Fitting a nanobody to an SCP domain

The surface this nanobody covers is a short beta strand with helices and loops around it, where acidic side chains sit beside exposed hydrophobic ones. It belongs to the target, an SCP domain-containing protein from Chitinophagaceae. Nothing here is measured: structures and binding effects alike are computational predictions.

Target sequence: MAIDVLKYVNEYRRKKGLSPLVMNNVMNAEALKHSQNMASRRTSFGHNGFDGRSNRISSAISGISEVGENVSMGSTSAKEVVDHWLKSDVHRENIEGHYKITGIGIAADKRGILYFTQIFAMN

Starting nanobody: EVQLVESGGGLVQPGRSLTLSCAASGSNIRLFPMGWYRQAPGKQRELVAAISSRGTKYADSVKGRFTISRDNAKNSIYLQMNSLRPEDTALYYCARLTGMYGPESYWGQGTQVTVSS

Backbone model:
């Protein structure tokens, strides 16, 4: 599912004349952990802890100059979450952002509700 | 926890200048877009100026008069406001954004700027 989220994000970026984002394993791990924490209720739905995730990413990857984050819950497919983000001005601006690398993580809660996190970075 | 503390507001006469400051703690602001917003009585909050790794952006109403800057070593941003006008009267907020203009941003308490003769 994470690879398909990237596929749809990059398809939109190509249509807008933007370079594709490339997955990064450190960022994938951070995004997955956040989705797991939201799904298990260890943290609320949203961006709590983003400064920690950003600091770890900046420490592990050379030259990070900016980061961004999109989250969502309740979508049932990669296409649905990306369509949902694109309908929101602030989430769409992250997808259109001046970034090179990304990480994507999805986790289900015990009722099967999906939580999505995408982190963006420029290096 | 992320905290943003604005300072430098006050009552000034038209044509005068003020410098607003925003000190951040709990966040390394070099990694995030930062901005100044303002809200006048009875109006919606509006972007005044933003700064990111891509540069600066200004509302049309303040271009040429206001300058945003960032000091990463002091973890602070500033707004230099020159040639102040009565319509600049507002509560000014510092914001740390989650990406460019992200929906779940951190906000300061605001500092009041009043431009009156």
């Amino acid at each position: 599912m994470a690879i398909d989220v990237l596929k749809y994000v990059n398809e939109y970026r190509r249509k807008k004349g933007l370079s594709p984002l490339v997955m990064n394993n450190v960022m994938n791990a951070e995004a997955l952990k956040h989705s797991q924490n939201m799904a298990s209720r260890r943290t609320s739905f949203g961006h709590n802890g983003f400064d920690g995730r950003s600091n770890r990413i900046s420490s592990a990857i050379s030259g990070i100059s900016e980061v961004g984050e999109n989250v969502s819950m309740g979508s049932t497919s990669a296409k649905e979450v990306v369509d949902h983000w694109l309908k929101s001005d602030v989430h769409r601006e992250n997808i259109e952002g001046h970034y090179k690398i990304t990480g994507i993580g999805i986790a289900a809660d015990k009722r099967g509700i999906l939580y999505f996190t995408q982190i963006f970075a420029m290096n | 926890e992320v905290q943003l503390v604005e300072s430098g507001g006050g009552l000034v006469q038209p044509g005068r200048s003020l410098t607003l400051s925003c000190a951040a703690s709990g966040s390394n602001i070099r990694l995030f877009p930062m901005g100044w917003y303002r809200q006048a009585p009875g109006k919606q909050r509006e972007l005044v100026a933003a700064i990111s790794s891509r540069g600066t952006k200004y509302a049309d109403s303040v271009k040429g008069r206001f300058t945003i800057s960032r000091d990463n070593a002091k973890n602070s941003i500033y707004l230099q406001m020159n040639s102040l006008r009565p319509e600049d009267t507002a509560l000014y907020y510092c914001a740390r954004l989650t990406g460019m203009y992200g929906p779940e941003s951190y906000w300061g308490q605001g500092t009041q700027v009043t431009v009156s003769s």

Numbering runs sequentially along each chain and follows no antibody scheme. Of the nanobody's binding loops, CDR1 lies between the target's strand at Val67 and the helix carrying Phe50 and Asp51. CDR2 meets target Glu66, and CDR3 reaches target His47 and Asn94. A script picks the mutations, all in the binder, and each variant is built on the running best.

Phe32Leu+Pro103Gly changes a CDR1 ring that rests on target Phe50, Asp51, Ser54 and Val67, and a CDR3 proline with no lasting contact. The change is predicted to be about neutral for binding, so the starting design stays. Leu32 keeps only Phe50 and Val67, and Gly103 grazes target Val90. New contacts elsewhere, including a salt bridge from binder Arg54 to target Glu66, may offset the lost packing.

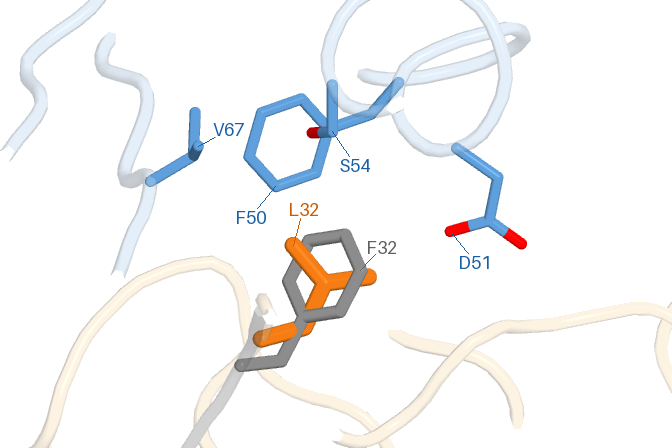
Phe32Leu, with the old side chain gray, the new one orange, and target Phe50, Asp51, Ser54 and Val67 blue. Here and below, any dashes link polar atoms that lie close in one sampled model; the text follows the consensus of the predictions, so the two can differ.

Leu31Thr+Gly99Phe replaces a CDR1 leucine that lies against target Ser54, Ser58 and Ile64 and pairs backbones with Val67. The CDR3 glycine skims target Val67, Gly68, Asn94 and Tyr99. This variant's predicted affinity is far lower than that of the running best. No reliable pose emerges, though threonine may be too polar for its spot, or phenylalanine too large.

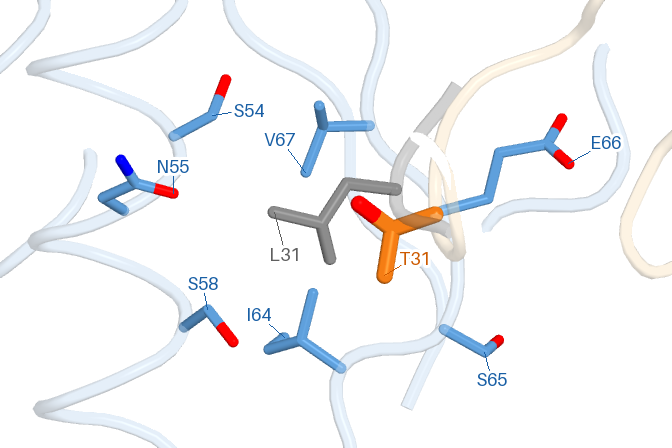
Leu31Thr laid onto the earlier design's pose, near target Ser54, Ser58, Ile64 and Val67.

Gly99Ser+Tyr101Arg alters the same glycine and a CDR3 tyrosine that brushes target Val90 and Glu93. In the predictions, this pair outperforms the running best and is carried forward. Ser99 hydrogen bonds to target Glu93, which Arg101 only grazes. A small hydroxyl group and a positive charge both plausibly suit that acidic neighbor, but their contributions cannot be separated.

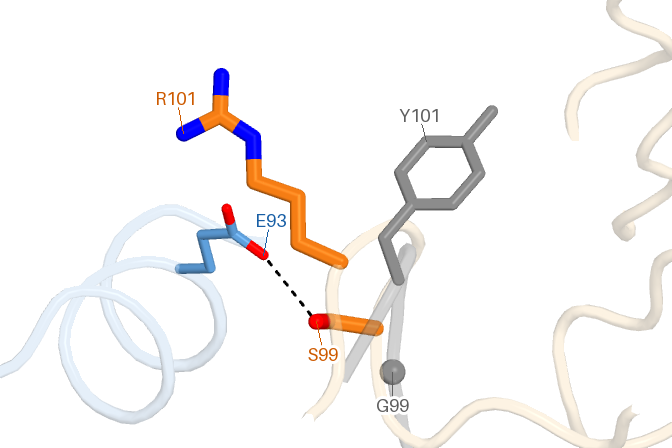
Gly99Ser+Tyr101Arg beside target Glu93, with the old binder laid onto the new pose.

Phe32Ile+Ser99Tyr swaps the ring, now resting on target Phe50 and Val67, and the serine bonded to target Glu93. Under these mutations, the interface is expected to become weaker. The binder's placement is uncertain. Tyrosine may hold its hydroxyl too far out to replace serine's, and isoleucine lacks a flat face for packing.

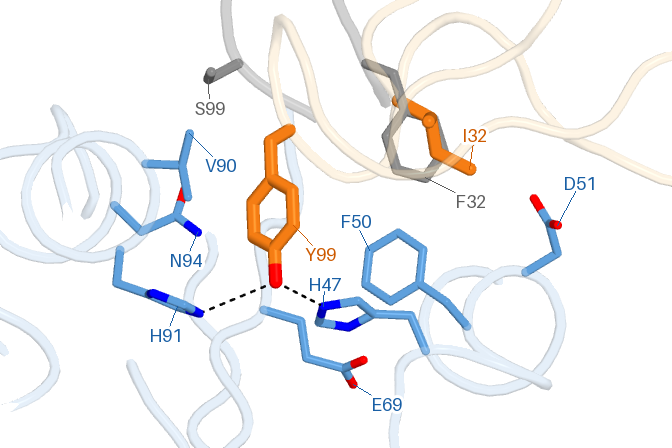
Phe32Ile+Ser99Tyr among target His47, Phe50, Glu69, Val90 and Asn94.

Arg30Ser+Leu31Ile changes neighbors in CDR1. The arginine hydrogen bonds to the backbone of target Ile64, while the leucine sits against target Ser54, Ser58 and Ile64. With both mutations in place, predicted binding falls sharply. There is no dependable structure to explain it, though serine may be too short to make arginine's bond.

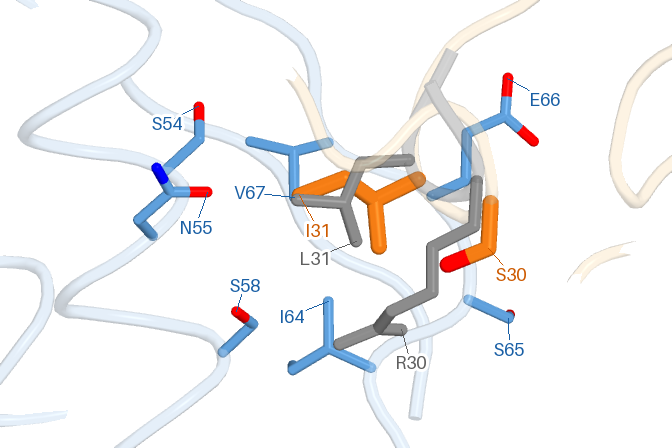
Arg30Ser+Leu31Ile near target Ser54, Ser58, Ile64 and Val67.

Arg54Gly+Arg101Tyr removes a CDR2 arginine that leans on target His98 and a CDR3 arginine in light contact with target Glu93. For binding, the pair is computed to be detrimental. The pose is unresolved, but shedding both positive charges beside an acidic surface is a possible cause.

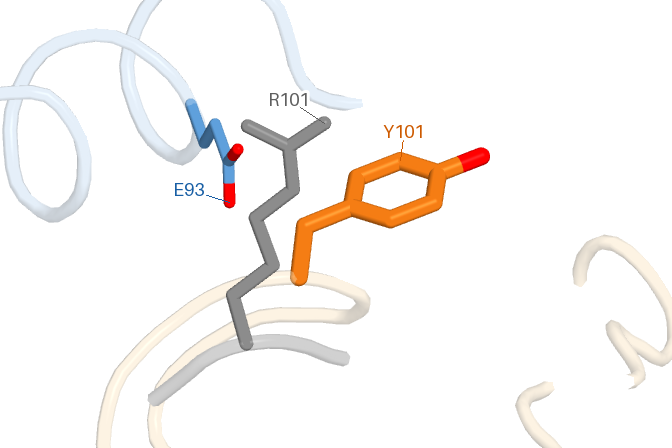
Arg101Tyr beside target Glu93.

Leu31Ile+Pro103Gly combines mutations already seen apart. The leucine still lies between the target's helix and strand, and the proline now rests on target Val90. The change is predicted to help binding greatly, and this becomes the running best. Ile31 keeps the backbone bond to target Val67 and nestles against Ser54, Ile64, Ser65 and Val67, while Gly103 skims target His47 and Val90. Binder Phe32 also regains target Asp51 and Ser54. Isoleucine's branching may fit the strand better, and glycine may let CDR3 relax. In hindsight, the earlier loss with Ile31 probably reflects Arg30Ser or the absence of Gly103.

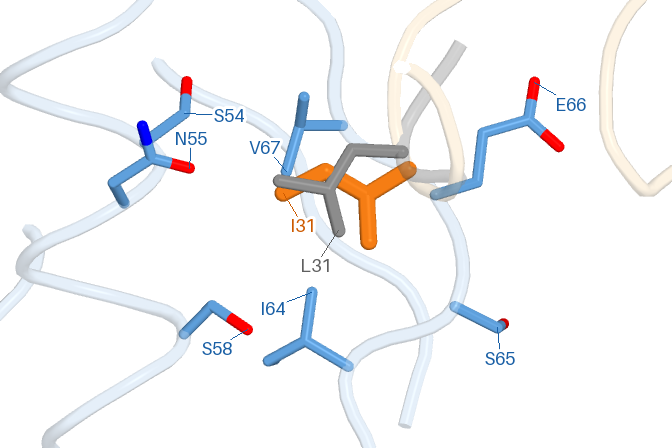
Leu31Ile among target Ser54, Ile64, Ser65 and Val67.

Phe32Tyr+Thr98Gln alters that phenylalanine and a well-connected CDR3 threonine. Binder Thr98 lies against target His47, Phe50 and Glu69, hydrogen bonds to His47 and the Glu69 backbone, and uses its own backbone to bond with Glu69 and Asn94. Modelled affinity is far lower than the running best's. No trustworthy pose results; either larger side chain could crowd a close fit.

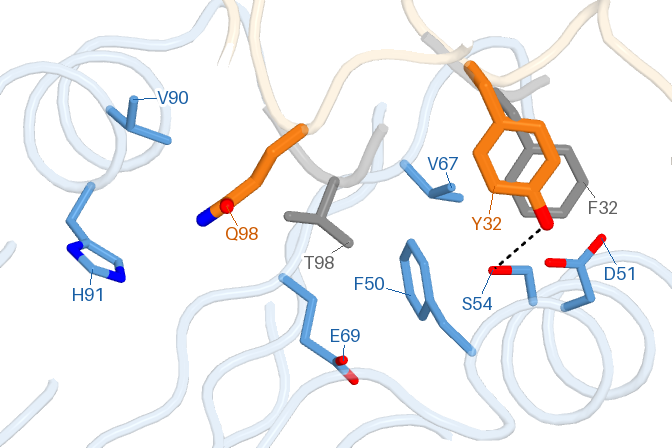
Phe32Tyr+Thr98Gln near target Phe50, Asp51, Val67 and Glu69.

Ile31Tyr+Arg101Gln replaces the isoleucine on the target strand and an arginine that now lies along target Asp89, Val90 and Glu93, forming a salt bridge with the last. The pair is predicted to underperform the running best by a wide margin. Its contacts cannot be placed, but tyrosine may be too bulky, and glutamine gives up the charge.

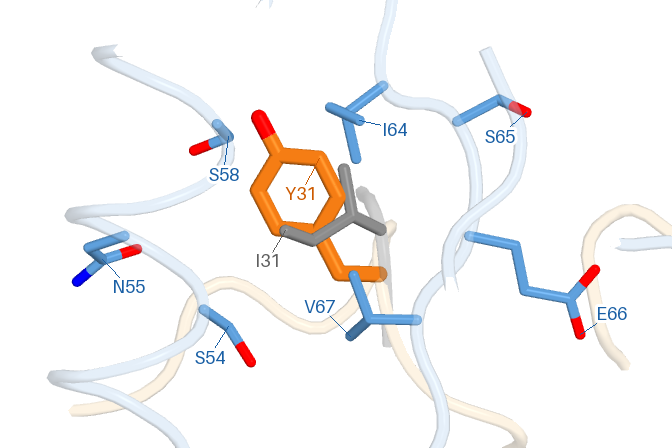
Ile31Tyr near target Ser54, Ile64, Ser65 and Val67.

Ser53Lys+Ser105Phe enlarges a CDR2 serine, hydrogen bonded to target Glu66 and the Ser65 backbone, and a CDR3 serine touching target Phe50. Under these mutations, the modelled interface becomes much weaker. The binder finds no clear position. Lysine near an acid and a ring near a ring sound attractive, but there may be room for neither.

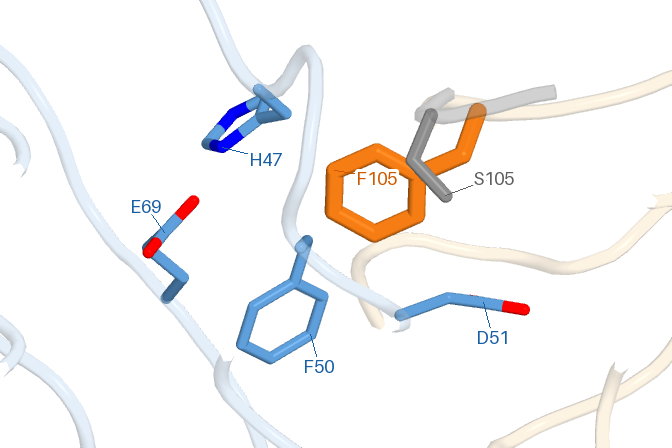
Ser105Phe near target His47, Phe50, Asp51 and Glu69.

Ile31Pro+Thr98Tyr changes the residues whose backbones pair with the target strand, at Val67 and Glu69 respectively. With these in place, computed binding falls steeply. The pose is unreliable, but chemistry suggests reasons: proline has no backbone amide hydrogen to donate, and tyrosine is much larger than threonine.

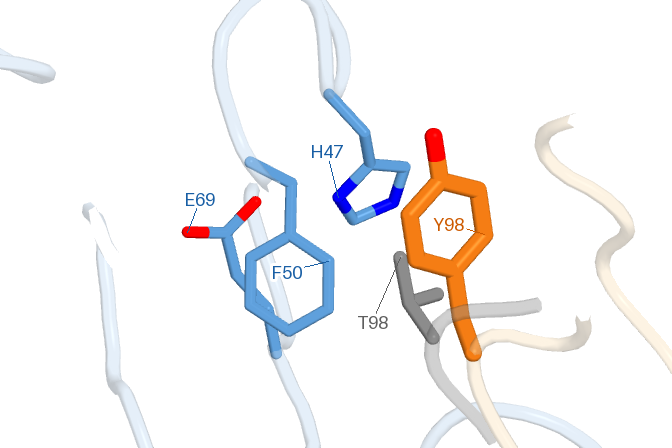
Thr98Tyr near target His47, Phe50 and Glu69.

Gly102Tyr+Ser105Phe puts rings in CDR3 where glycine brushes target Val90 and serine meets target Phe50. For binding, the prediction is strongly detrimental. No convincing complex forms in the model, perhaps because this stretch needs small residues to turn and lie close to the target.

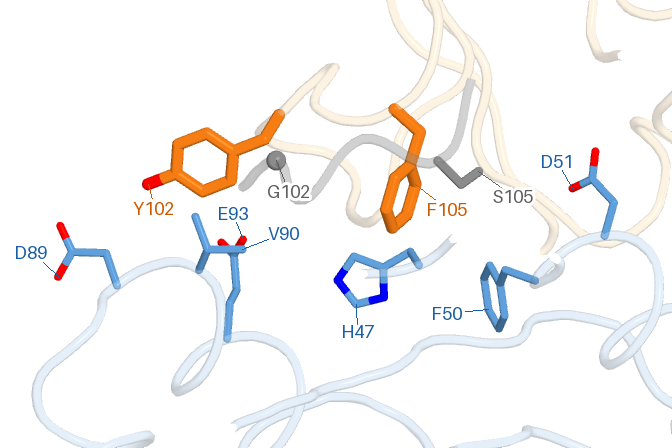
Gly102Tyr+Ser105Phe among target His47, Phe50, Asp89, Val90 and Glu93.

Arg54Trp+Gly102Tyr repeats that glycine mutation and replaces the CDR2 arginine, now resting on target Glu66. The change is expected to hurt binding badly. The geometry is again uncertain. Suspicion falls on the shared Tyr102, although no variant tests it alone.

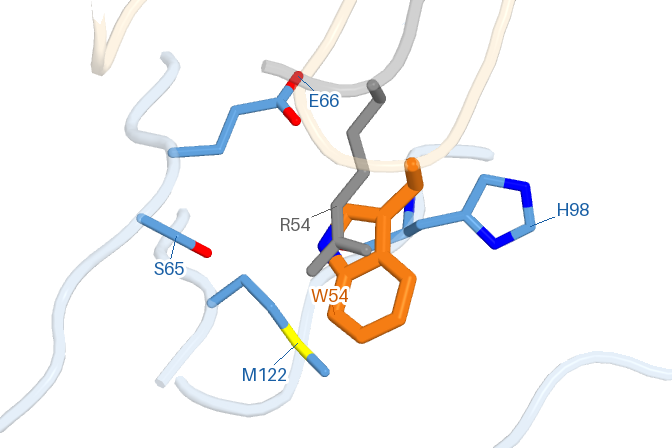
Arg54Trp near target Ser65, Glu66, His98 and Met122.

Ile31Leu+Gly102Phe reverts the isoleucine that sits against target Ser54, Ile64, Ser65 and Val67, and gives the glycine near target Val90 a different ring. Predicted affinity is much lower than that of the running best. Leu31 returns to target Ser54, Ser58 and Ile64, keeping its backbone bond, while Phe102 finds no stable partner. Reduced strand packing and the loss of glycine's flexibility could both contribute.

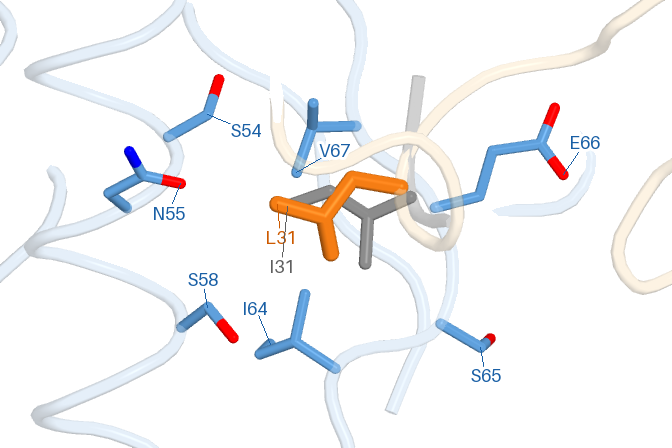
Ile31Leu among target Ser54, Ser58, Ile64, Ser65 and Val67.

Pro33Lys+Arg54Val replaces a CDR1 proline that only grazes target Glu66 and Val67, along with the arginine on Glu66. The pair is computed to outperform the running best and takes its place. Lys33 forms a salt bridge with target Glu66 and hydrogen bonds to target Tyr99 and the Val67 backbone, while Val54 makes only faint contact. The positive charge seems better placed at binder position 33, even though binder Lys57 and Arg101 lose their salt bridges to target Glu93.

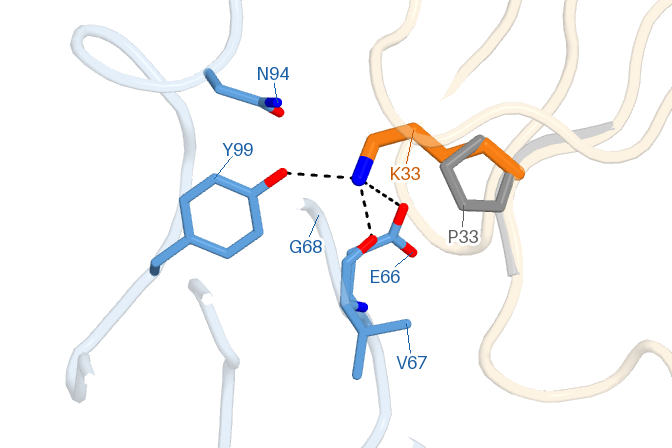
Pro33Lys near target Glu66, Val67, Gly68, Asn94 and Tyr99.

Thr98Val+Arg101Pro removes the hydroxyl that bonds to target His47 and the Glu69 backbone, and the arginine lying along target Asp89, Val90 and Glu93. Under this pair, the interface is predicted to become far weaker. Val98 keeps the bonds made by its backbone and still touches target His47 and Phe50, but the side-chain bonds vanish. Pro101 hardly reaches the target. Valine nearly matches threonine's shape, so the hydroxyl may matter, though proline could also distort the loop.

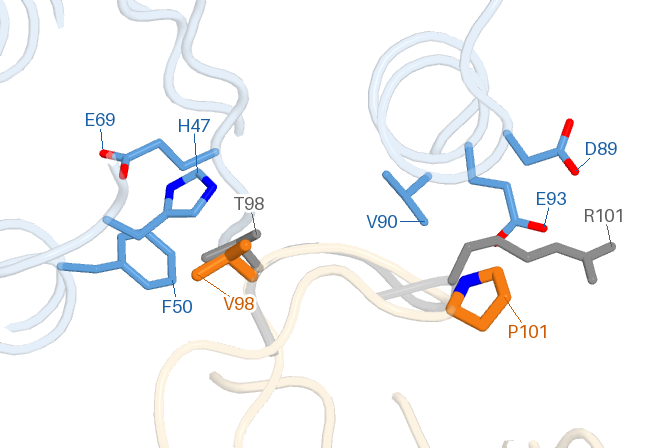
Thr98Val+Arg101Pro among target His47, Phe50, Glu69, Asp89, Val90 and Glu93.

Ser52Arg+Thr98Phe changes the same threonine and a CDR2 serine at the edge of target Glu66. With both in place, modelled binding falls. Phe98 touches target His47 and Phe50 but makes none of threonine's hydrogen bonds. Arg52 forms a salt bridge with Glu66, while binder Lys33 switches to target Glu93. The new bridge therefore seems to displace an existing one, doing little to repay the lost bonds.

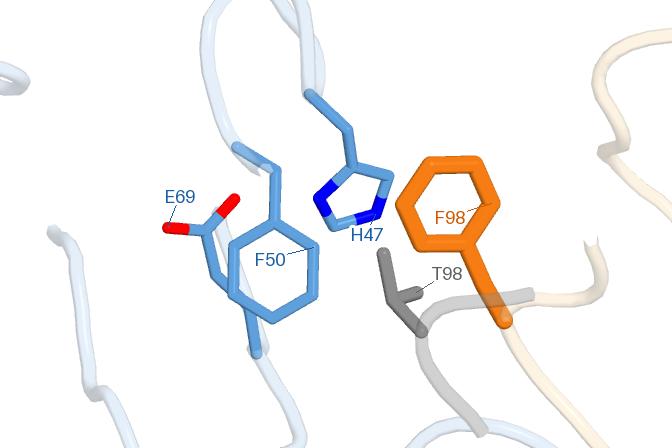
Thr98Phe near target His47, Phe50 and Glu69.

Ser27Arg+Lys33Trp replaces a CDR1 serine hydrogen bonded to target Asp51 and Asn55, and the lysine paired with target Glu66. For binding, the pair is predicted to be highly detrimental. Arg27 merely rests against Asp51. Trp33 touches and hydrogen bonds to Glu66 without a salt bridge, and binder Ser53 loses its bonds to that glutamate. Bulk apparently substitutes poorly for well-aligned polar contacts.

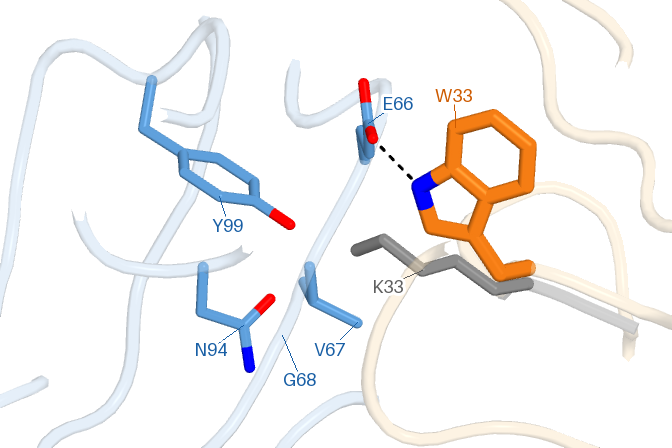
Lys33Trp near target Glu66, Val67, Asn94 and Tyr99.

Arg96Gln+Leu97Glu alters the base of CDR3, where arginine forms a salt bridge with target Asp51 and leucine brushes target Phe50. The change is computed to hurt binding severely. No pose can be trusted, but removing a positive charge and adding a negative one near Asp51 is likely unfavorable.

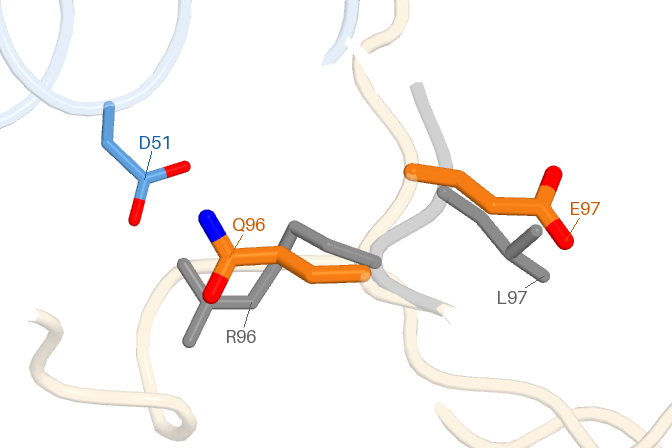
Arg96Gln+Leu97Glu laid onto the earlier design's pose, beside target Asp51.

The best design overall carries Leu31Ile+Pro33Lys+Arg54Val+Gly99Ser+Tyr101Arg+Pro103Gly. It is predicted to bind far better than the start, and its interface is modelled with confidence.

Final nanobody: EVQLVESGGGLVQPGRSLTLSCAASGSNIRIFKMGWYRQAPGKQRELVAAISSVGTKYADSVKGRFTISRDNAKNSIYLQMNSLRPEDTALYYCARLTSMRGGESYWGQGTQVTVSS

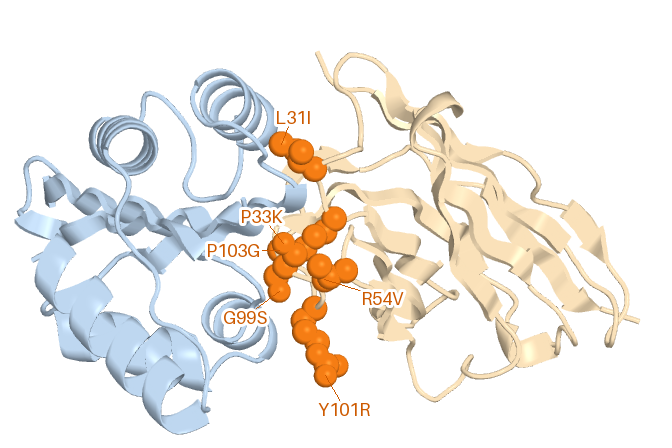
The final complex, with the target pale blue, the binder pale orange and the side chains that differ from the start as orange spheres.

The predictions favor a binder that holds the target strand backbone to backbone, with binder position 31 at Val67 and position 98 at Glu69. Isoleucine is the preferred side chain at 31, and threonine at 98 combines compact packing with hydrogen bonds. Binder Phe32 covers target Phe50 and Val67, although leucine is tolerated in an early variant.

Around that core, the predictions favor a well-placed partner for each nearby target acid: binder Lys33 and Ser53 for Glu66, Arg96 and Ser27 for Asp51, and Ser99, with Arg101 alongside, for Glu93. They disfavor aromatic rings at binder positions 31, 33, 98, 99, 102 and 105, long charged replacements for Ser27 or Ser53, and the loss of Arg30 or Arg96. Because the mutations come in pairs, each single-position preference is an inference. Together they point to compact side chains where the loops lie close, and positive charge where it can reach an acid without disturbing existing hydrogen bonds.